# A minibinder against a SnoaL-like protein

The target is a SnoaL-like domain-containing protein from the leotiomyceta fungi, and the sequence shown may be one domain of it.

Target sequence: MGSAHPPKEDSIVAFEQVLPELKKTLVHLRHDYNKHEPEYFAAVENLSDHDLVGFSADNFESVRAATSAYGIHLFGKLRIPAMSDPSGPAYVHFRIFIGGGDEPPKLHCIHTEERDDPSGGKTYKAIFTKDDELEWFDT

The binder is a helical minibinder of 69 residues.

Starting design: SEEERNALGFASFPFDEAYEAGRAAGRLPTEADMLRAIDRYSGFLDEEDVEANAPRYIEYFRRRLRRLQ

Here is the predicted structure of the unmutated complex.
Amino acid sequence: MGSAHPPKEDSIVAFEQVLPELKKTLVHLRHDYNKHEPEYFAAVENLSDHDLVGFSADNFESVRAATSAYGIHLFGKLRIPAMSDPSGPAYVHFRIFIGGGDEPPKLHCIHTEERDDPSGGKTYKAIFTKDDELEWFDT
Amino acid sequence: SEEERNALGFASFPFDEAYEAGRAAGRLPTEADMLRAIDRYSGFLDEEDVEANAPRYIEYFRRRLRRLQ
């Protein structure tokens, strides 16, 4: 993956085009996960849907690009303004596909992470901290 | 390396754009076609990464162009 950087105009325009779908997807994702796997969204369990998706392009703080023969994958870091502690869980990681030509950007996914804990258990999260780096994710 | 893999993936994508530009004009693609394609999509990338990898993009183009001839 390329270096993390503040999004430039092209990435901001792409983000704004997927923003309505991103908000809808995030609300649905929290709802679905809370049925059986509530740990993923525990950090934002007390936010209304409105506060959960109260972000705009100003909250798109960092991006990394991964490129292929088929296009550009953008991995973005998005702050949830309603989360008042910027050093705590306050960020969503999302992925956009740029296919080239006149094709609109496509929201690929919002990241939900399952990670093996060195102590032997697992951690589950969809809300990240400022210091969590953007990594490659498929889901 | 991850940097090399990422640079190779990017070079392949603009090459297809440059190739189509040449085809539409009834000729082989040129380095100018490749540079325009790179410029079109580089706005999604970190600028220092683009500058560091520019020689790789052009070398990739030259290899692909040799295969067409």
């Amino acid at each position: 993956m390329g270096s993390a950087h503040p999004p430039k105009e092209d990435s901001i325009v792409a983000f704004e085009q997927v923003l309505p779908e991103l908000k809808k997807t995030l609300v649905h994702l929290r709802h679905d996960y809370n049925k059986h796997e509530p740990e993923y969204f525990a950090a934002v369990e007390n936010l209304s849907d409105h506060d959960l998706v109260g972000f705009s392009a100003d909250n798109f703080e960092s991006v990394r690009a991964a490129t292929s023969a088929y296009g550009i994958h953008l991995f973005g870091k998005l702050r949830i303004p309603a989360m008042s502690d910027p050093s705590g869980p306050a960020y969503v990681h999302f992925r956009i596909f740029i296919g080239g030509g006149d094709e609109p950007p496509k929201l690929h996914c919002i990241h939900t992470e399952e990670r093996d804990d060195p102590s032997g258990g697992k951690t589950y999260k969809a809300i990240f901290t400022k210091d969590d780096e953007l990594e490659w994710f498929d889901t | 390396s991850e940097e090399e893999r990422n640079a190779l993936g990017f070079a392949s994508f603009p090459f297809d754009e440059a190739y189509e530009a040449g085809r539409a004009a009834g000729r082989l693609p040129t380095e100018a076609d490749m540079l325009r394609a790179i410029d079109r999509y580089s706005g999604f990338l970190d600028e220092e990464d683009v500058e560091a990898n520019a020689p790789r993009y052009i070398e990739y183009f030259r290899r692909r162009l040799r295969r067409l001839q």

The target's site takes in its N-terminal stretch (M1 to K8), a helix (D10, S11, A14), strands (A65 to S68, G71, I72, L74, I98), the A69–Y70 turn and a glycine loop (G99 to G101). All structures and binding outcomes here come from computer prediction, not from measurement.

At the start, the binder's helix 1 lays F10 against target T67 and F13 against target Y70 to I72 and G100. From helix 2, Y41 reaches the target's glycine loop and F44 lies among target D10, S11, I72, L74 and I98. Each step mutates the running best.

## Helix 1 and the loop after helix 2

Q: In step 1, if you try F10L, G43A and D46E in the binder, what outcome would you anticipate?

A: A large decline in predicted binding. The complex has no reliable pose, so the new contacts cannot be read. Beforehand, F10 rests on target T67, G43 skirts target K8, D10 and S11, and loop residue D46 lies against target S3 and H5. Losing the ring or crowding the glycine's position could each matter.

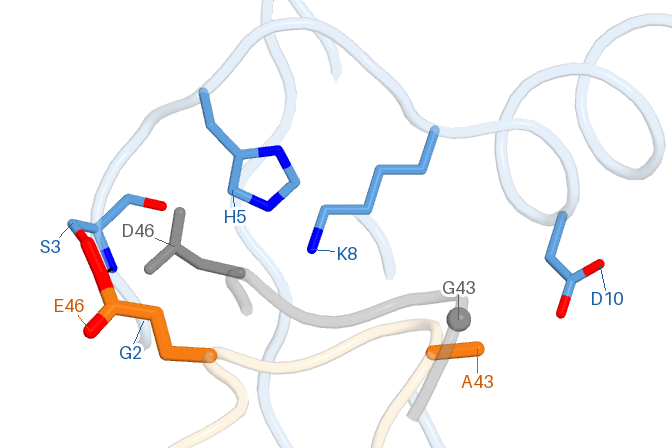
Binder mutations D46E and G43A near target S3, H5, K8 and D10, with old side chains gray, new ones orange and target residues blue. Here and below, any dashes link polar atoms that lie close in one sampled model; the text counts only contacts that most of the models share.

Q: What is the expected outcome of step 2, E2L, N6E and D49Y, relative to the running best?

A: Binding is likely to be greatly impaired. In helix 1, E2 and N6 give up their hydrogen bonds to the backbone of target M1 and T67, respectively. In helix 3, Y49 bonds to target T67, whereas D49 holds target S3. The binder shifts, perhaps because these polar attachments help set its position.

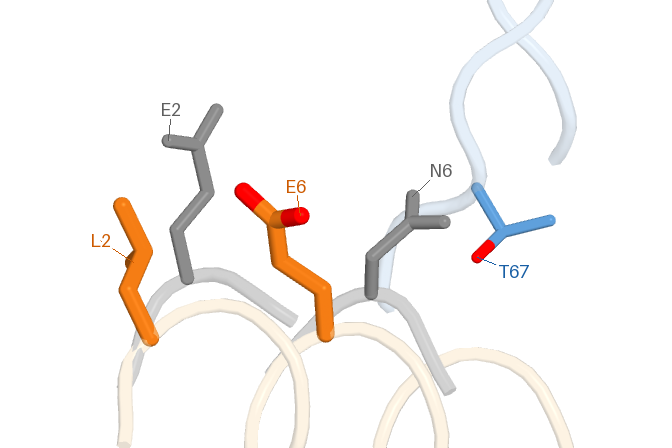
N6E and E2L near target T67, with the old binder laid onto the new pose.

Q: Is the step 3 variant, S12A with D16N, predicted to be the better binder?

A: Yes, it is predicted to be better, and becomes the running best. Both helix 1 positions previously only graze target A69. Now A12 nestles against it and N16 hydrogen-bonds to its backbone. A methyl group suits a small nonpolar neighbour, and an amide can donate a hydrogen bond where a charged aspartate cannot. Either or both may explain the gain.

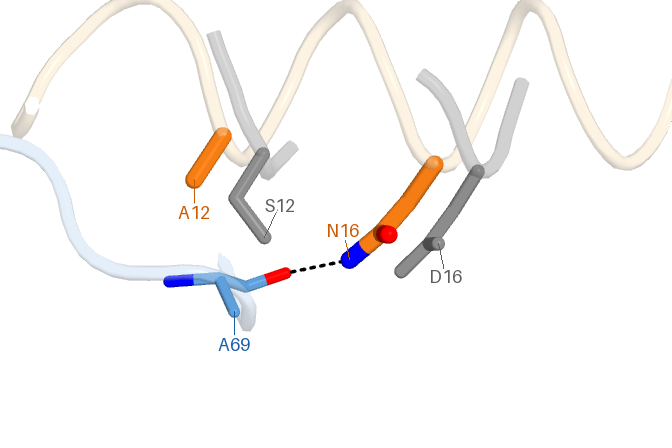
S12A and D16N beside target A69.

Q: After E17Q, D46S and D49E in step 4, does the binder bind more or less avidly?

A: More avidly, the prediction suggests, and all three mutations are carried forward. Q17 in helix 1 brushes target G101. S46 keeps the contact with target H5 but drops S3, and E49 loses the hydrogen bonds that D49 makes to target S3. These contacts do not explain the gain. Shedding negative charge might help, since the target carries acidic residues such as D10 nearby.

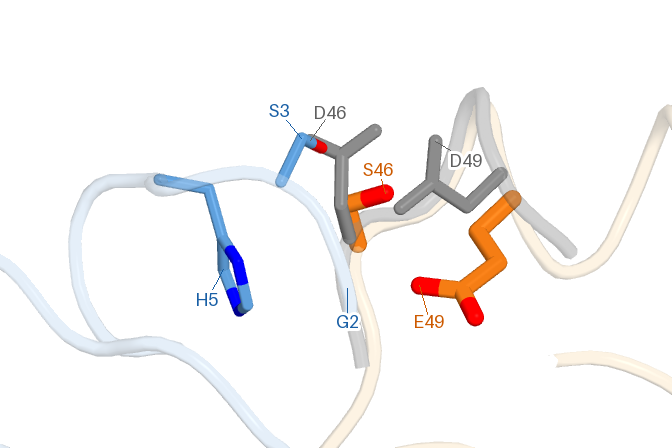
D46S and D49E beside target G2, S3 and H5.

## The nonpolar patch and its rim

Q: Is step 5, Q17E with F44I, better, worse or the same as the running best?

A: Much worse, by prediction, and no dependable pose emerges. E17 is already present in earlier designs that do dock, so suspicion falls on F44I. The F44 ring covers the target's nonpolar I72, L74 and I98, and a shorter, branched isoleucine probably cannot fill that space.

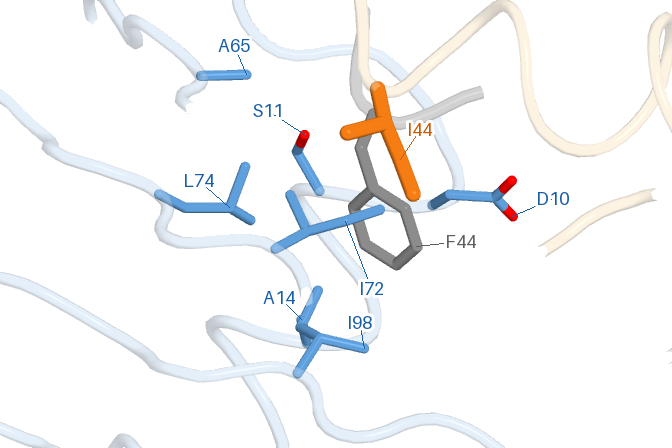
F44I among target D10, S11, I72, L74 and I98.

Q: What would you anticipate from A12S, L45G and S46D in step 6?

A: A steep decline in modelled binding. S12 only skims target A69, while D46 still meets target H5. The backbone hydrogen bond from binder position 45 moves from target K8 to H5, and binder Y41 lets go of the glycine loop. Two mutations restore starting residues; the third, a flexible glycine, may loosen the binder's loop.

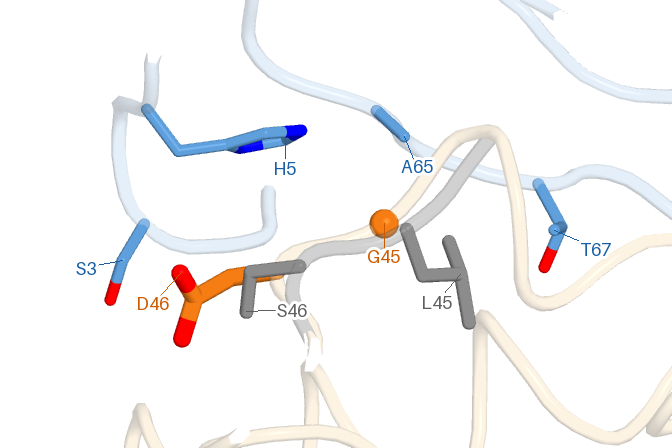
L45G and S46D near target S3, H5, A65 and T67.

Q: How are F13Y, G43K and S46L, in step 7, expected to compare with the running best?

A: They are likely to impair binding greatly. Y13 keeps target T67 and Y70 to I72 but loses A69 and G99. K43 reaches target D10 and L46 lies against target H5, while binder A12 and R40 lose their holds on target A69 and G101. The added hydroxyl or the bulkier 43 and 46 may displace the binder.

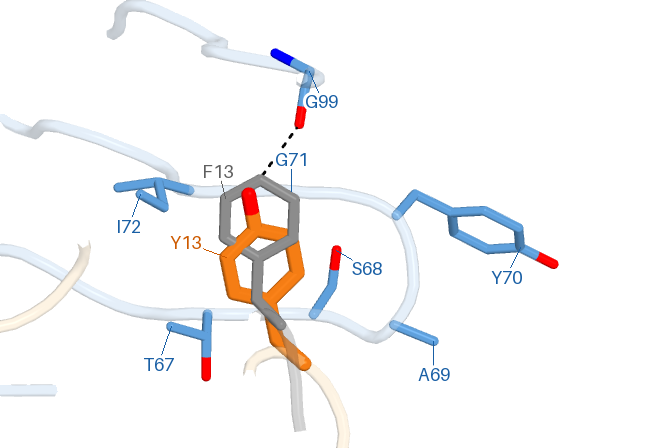
F13Y against target T67, A69, Y70, G71, I72 and G99.

Q: Is F13L with F44Y, in step 8, predicted to make a better binder?

A: No, it is predicted to be far worse. The smaller L13 no longer reaches target T67 or G99, and binder Y41 detaches from the glycine loop. Y44 has the same neighbours as F44, but brings a hydroxyl to a largely nonpolar patch, where burying it could be costly. The two effects cannot be separated.

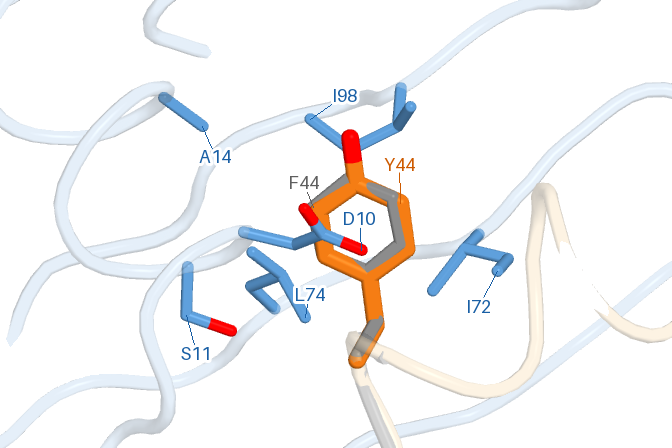
F44Y among target D10, S11, I72, L74 and I98.

## The turn and the glycine loop

Q: After N16Q and Y41T in step 9, is binding more or less avid?

A: Far less avid, the model suggests. Q16 retains an amide but loses the hydrogen bond to target A69, perhaps because it is too long. T41 still touches target I72, but lacks tyrosine's reach to G100 and the G101 backbone. Binder A12 and F13 also come away from target A69.

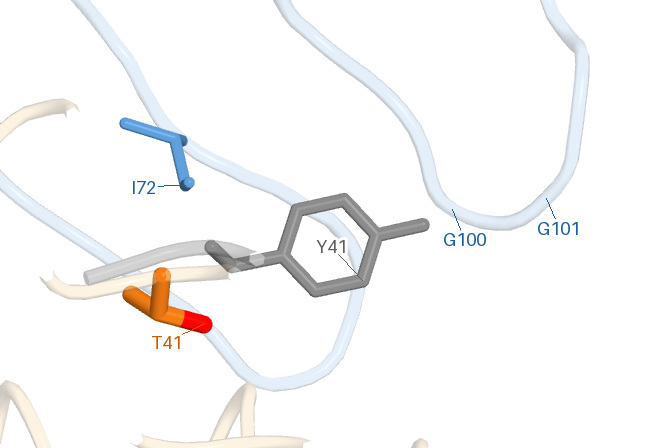
Y41T near target I72, G100 and G101.

Q: Is step 10, F10H with F13Y, better, worse or the same?

A: Much worse in the prediction. H10 makes only glancing contact with target T67, and the broad footprint of F13 shrinks to target G71 alone with Y13. Both rings become more polar, which may suit this surface poorly, although neither mutation is tested alone.

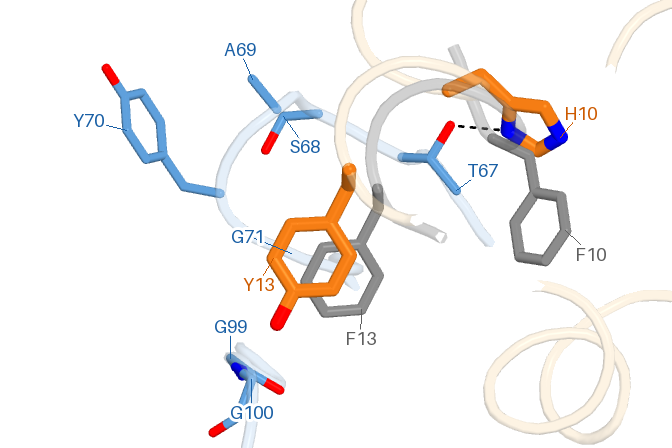
F13Y and F10H near target T67, A69, Y70, G71 and G99.

Q: If you try Y41N and S42T in step 11, what would you anticipate?

A: A large drop in predicted binding. T42, like the serine, hardly meets target K8. N41 keeps target I72 but loses G100 and the hydrogen bond to G101, as T41 does. The repeated pattern suggests that a short polar side chain cannot span this gap.

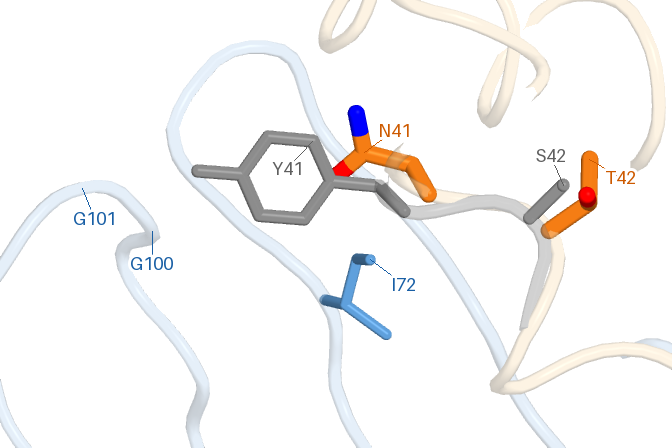
Y41N and S42T near target I72, G100 and G101.

Q: What is the expected outcome of R40L with E49Q in step 12?

A: Binding is likely to be much impaired. R40, in helix 2, hydrogen-bonds to the backbone of target G101, which a leucine side chain cannot do. Q49 gains contact with target G2 and a bond to the A65 backbone, while binder N6 loses its bond to target M1. The gains apparently do not offset the losses.

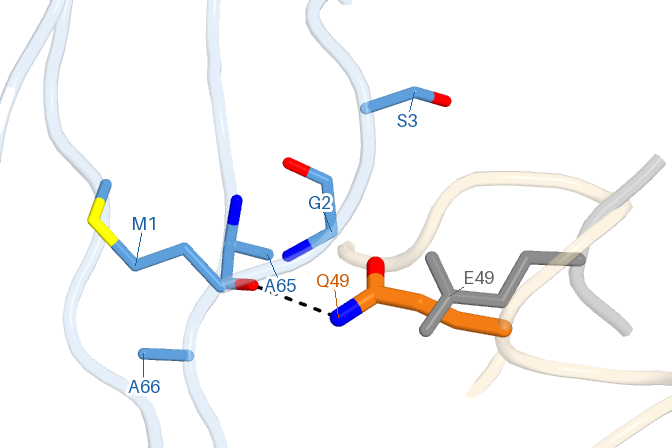
E49Q near target M1, G2, S3, A65 and A66.

## Around target K8 and T67

Q: Is step 13, L45F with E47Q, predicted to give the better binder?

A: No, it is predicted to be far worse. F45 keeps the backbone bond to target K8 and adds contact with target A65 and T67, but binder A12 leaves target A69 and F13 leaves T67. In helix 3, Q47 draws away from target K8. Losing the negative charge beside that lysine may hurt, or the new ring may nudge helix 1 aside.

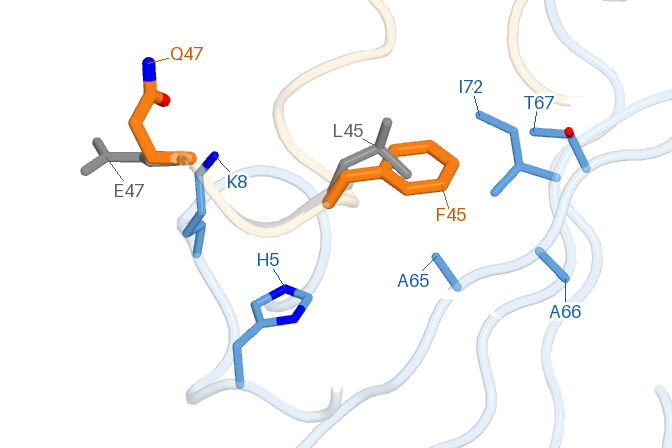
L45F and E47Q near target K8, A65 and T67.

Q: After E2R, F10V and E47F in step 14, does the binder hold on more or less avidly?

A: Much less avidly, according to the prediction. R2 finds no lasting partner where E2 brushes target M1, and the small V10 scarcely reaches target T67. F47 still lies against target K8 but cannot pair with its charge. Reduced coverage and lost charge pairing are both plausible causes.

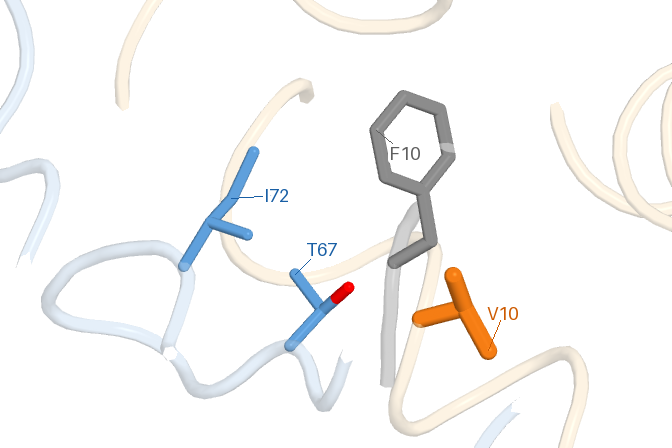
F10V near target T67 and I72.

Q: Is F10N with E49Q, in step 15, better, worse or the same?

A: Worse, by prediction, though not drastically. N10 touches target T67 and hydrogen-bonds to it, which may partly make up for the missing ring. Q49 again bonds to the backbone of target A65, but binder N6 and N16 lose their bonds to target M1 and A69.

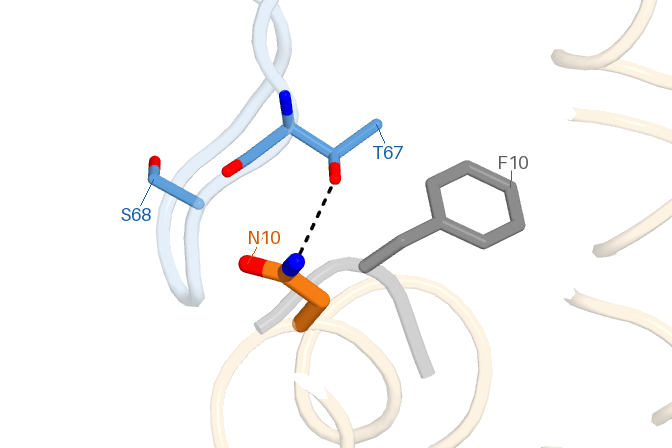
F10N near target T67 and S68, with the old binder laid onto the new pose.

Q: What would you anticipate from F10L and N16M in step 16?

A: A large decline in computed binding. L10 moves from target T67 to A65 and A66. M16 touches target A69 but cannot supply the amide's hydrogen bond, and the links from binder A12 to target A69 and from R40 to G101 disappear. Nonpolar contact alone seems a poor substitute here.

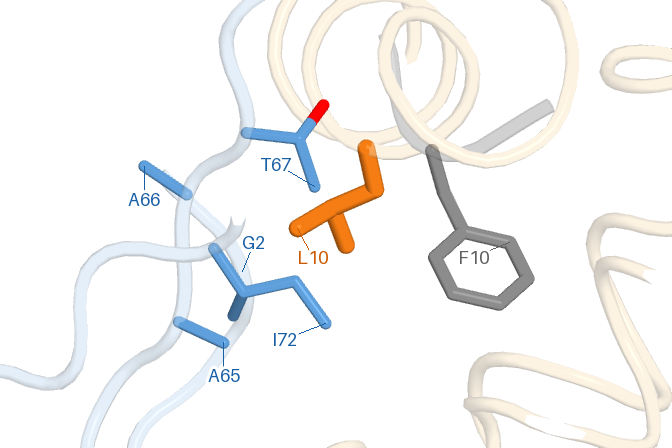
F10L near target A65, A66 and T67.

## Behind the contact face

Q: What is the expected outcome of P14V with L35R in step 17?

A: Binding is likely improved, and both mutations are kept. Neither position contacts the target steadily, before or after, though binder F13 gains contact with target G100. The contacts explain little. Replacing proline may let helix 1 form more regularly next to F13, and arginine in helix 2 makes the binder less negative, but both explanations are inferences.

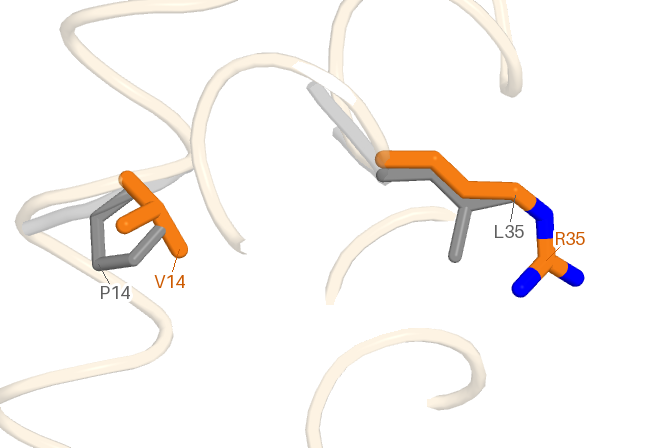
P14V and L35R, with no target residue close enough to be drawn.

## What the target wants

The best design overall comes from step 17 and carries S12A, P14V, D16N, E17Q, L35R, D46S and D49E. It is predicted to bind far better than the start, with a confidently modelled interface.

Final design: SEEERNALGFAAFVFNQAYEAGRAAGRLPTEADMRRAIDRYSGFLSEEEVEANAPRYIEYFRRRLRRLQ

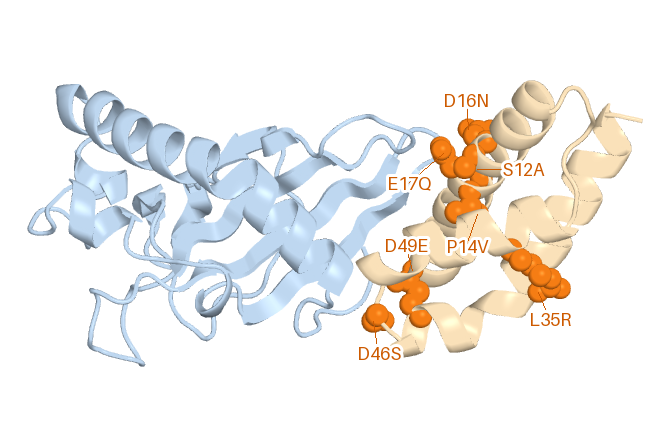
The whole final complex, with the target pale blue, the binder pale orange and side chains that differ from the start as orange spheres.

Since mutations always come in groups, lessons about single positions are tentative. The predictions favor an aromatic centre on the binder: F44 over target I72, L74 and I98, F13 across target A69 to I72 and the glycine loop, and F10 on target T67. Y41 offers both a ring for target I72 and G100 and a hydrogen bond to G101.

Around that centre, they favor a small nonpolar A12 and a short amide, N16, at target A69, with R40 bonding to the G101 backbone. Binder E47 forms a salt bridge with target K8, whose backbone neighbourhood also holds L45 through a hydrogen bond. A small S46 sits by target H5, while E2 and N6 cover target M1.

The predictions disfavor designs that shrink the binder's aromatic residues, add hydroxyls to F13 or F44, enlarge G43, or replace R40 or E47 with uncharged side chains. New contacts at the rim tend not to pay when the hold on the target's turn and glycine loop is lost.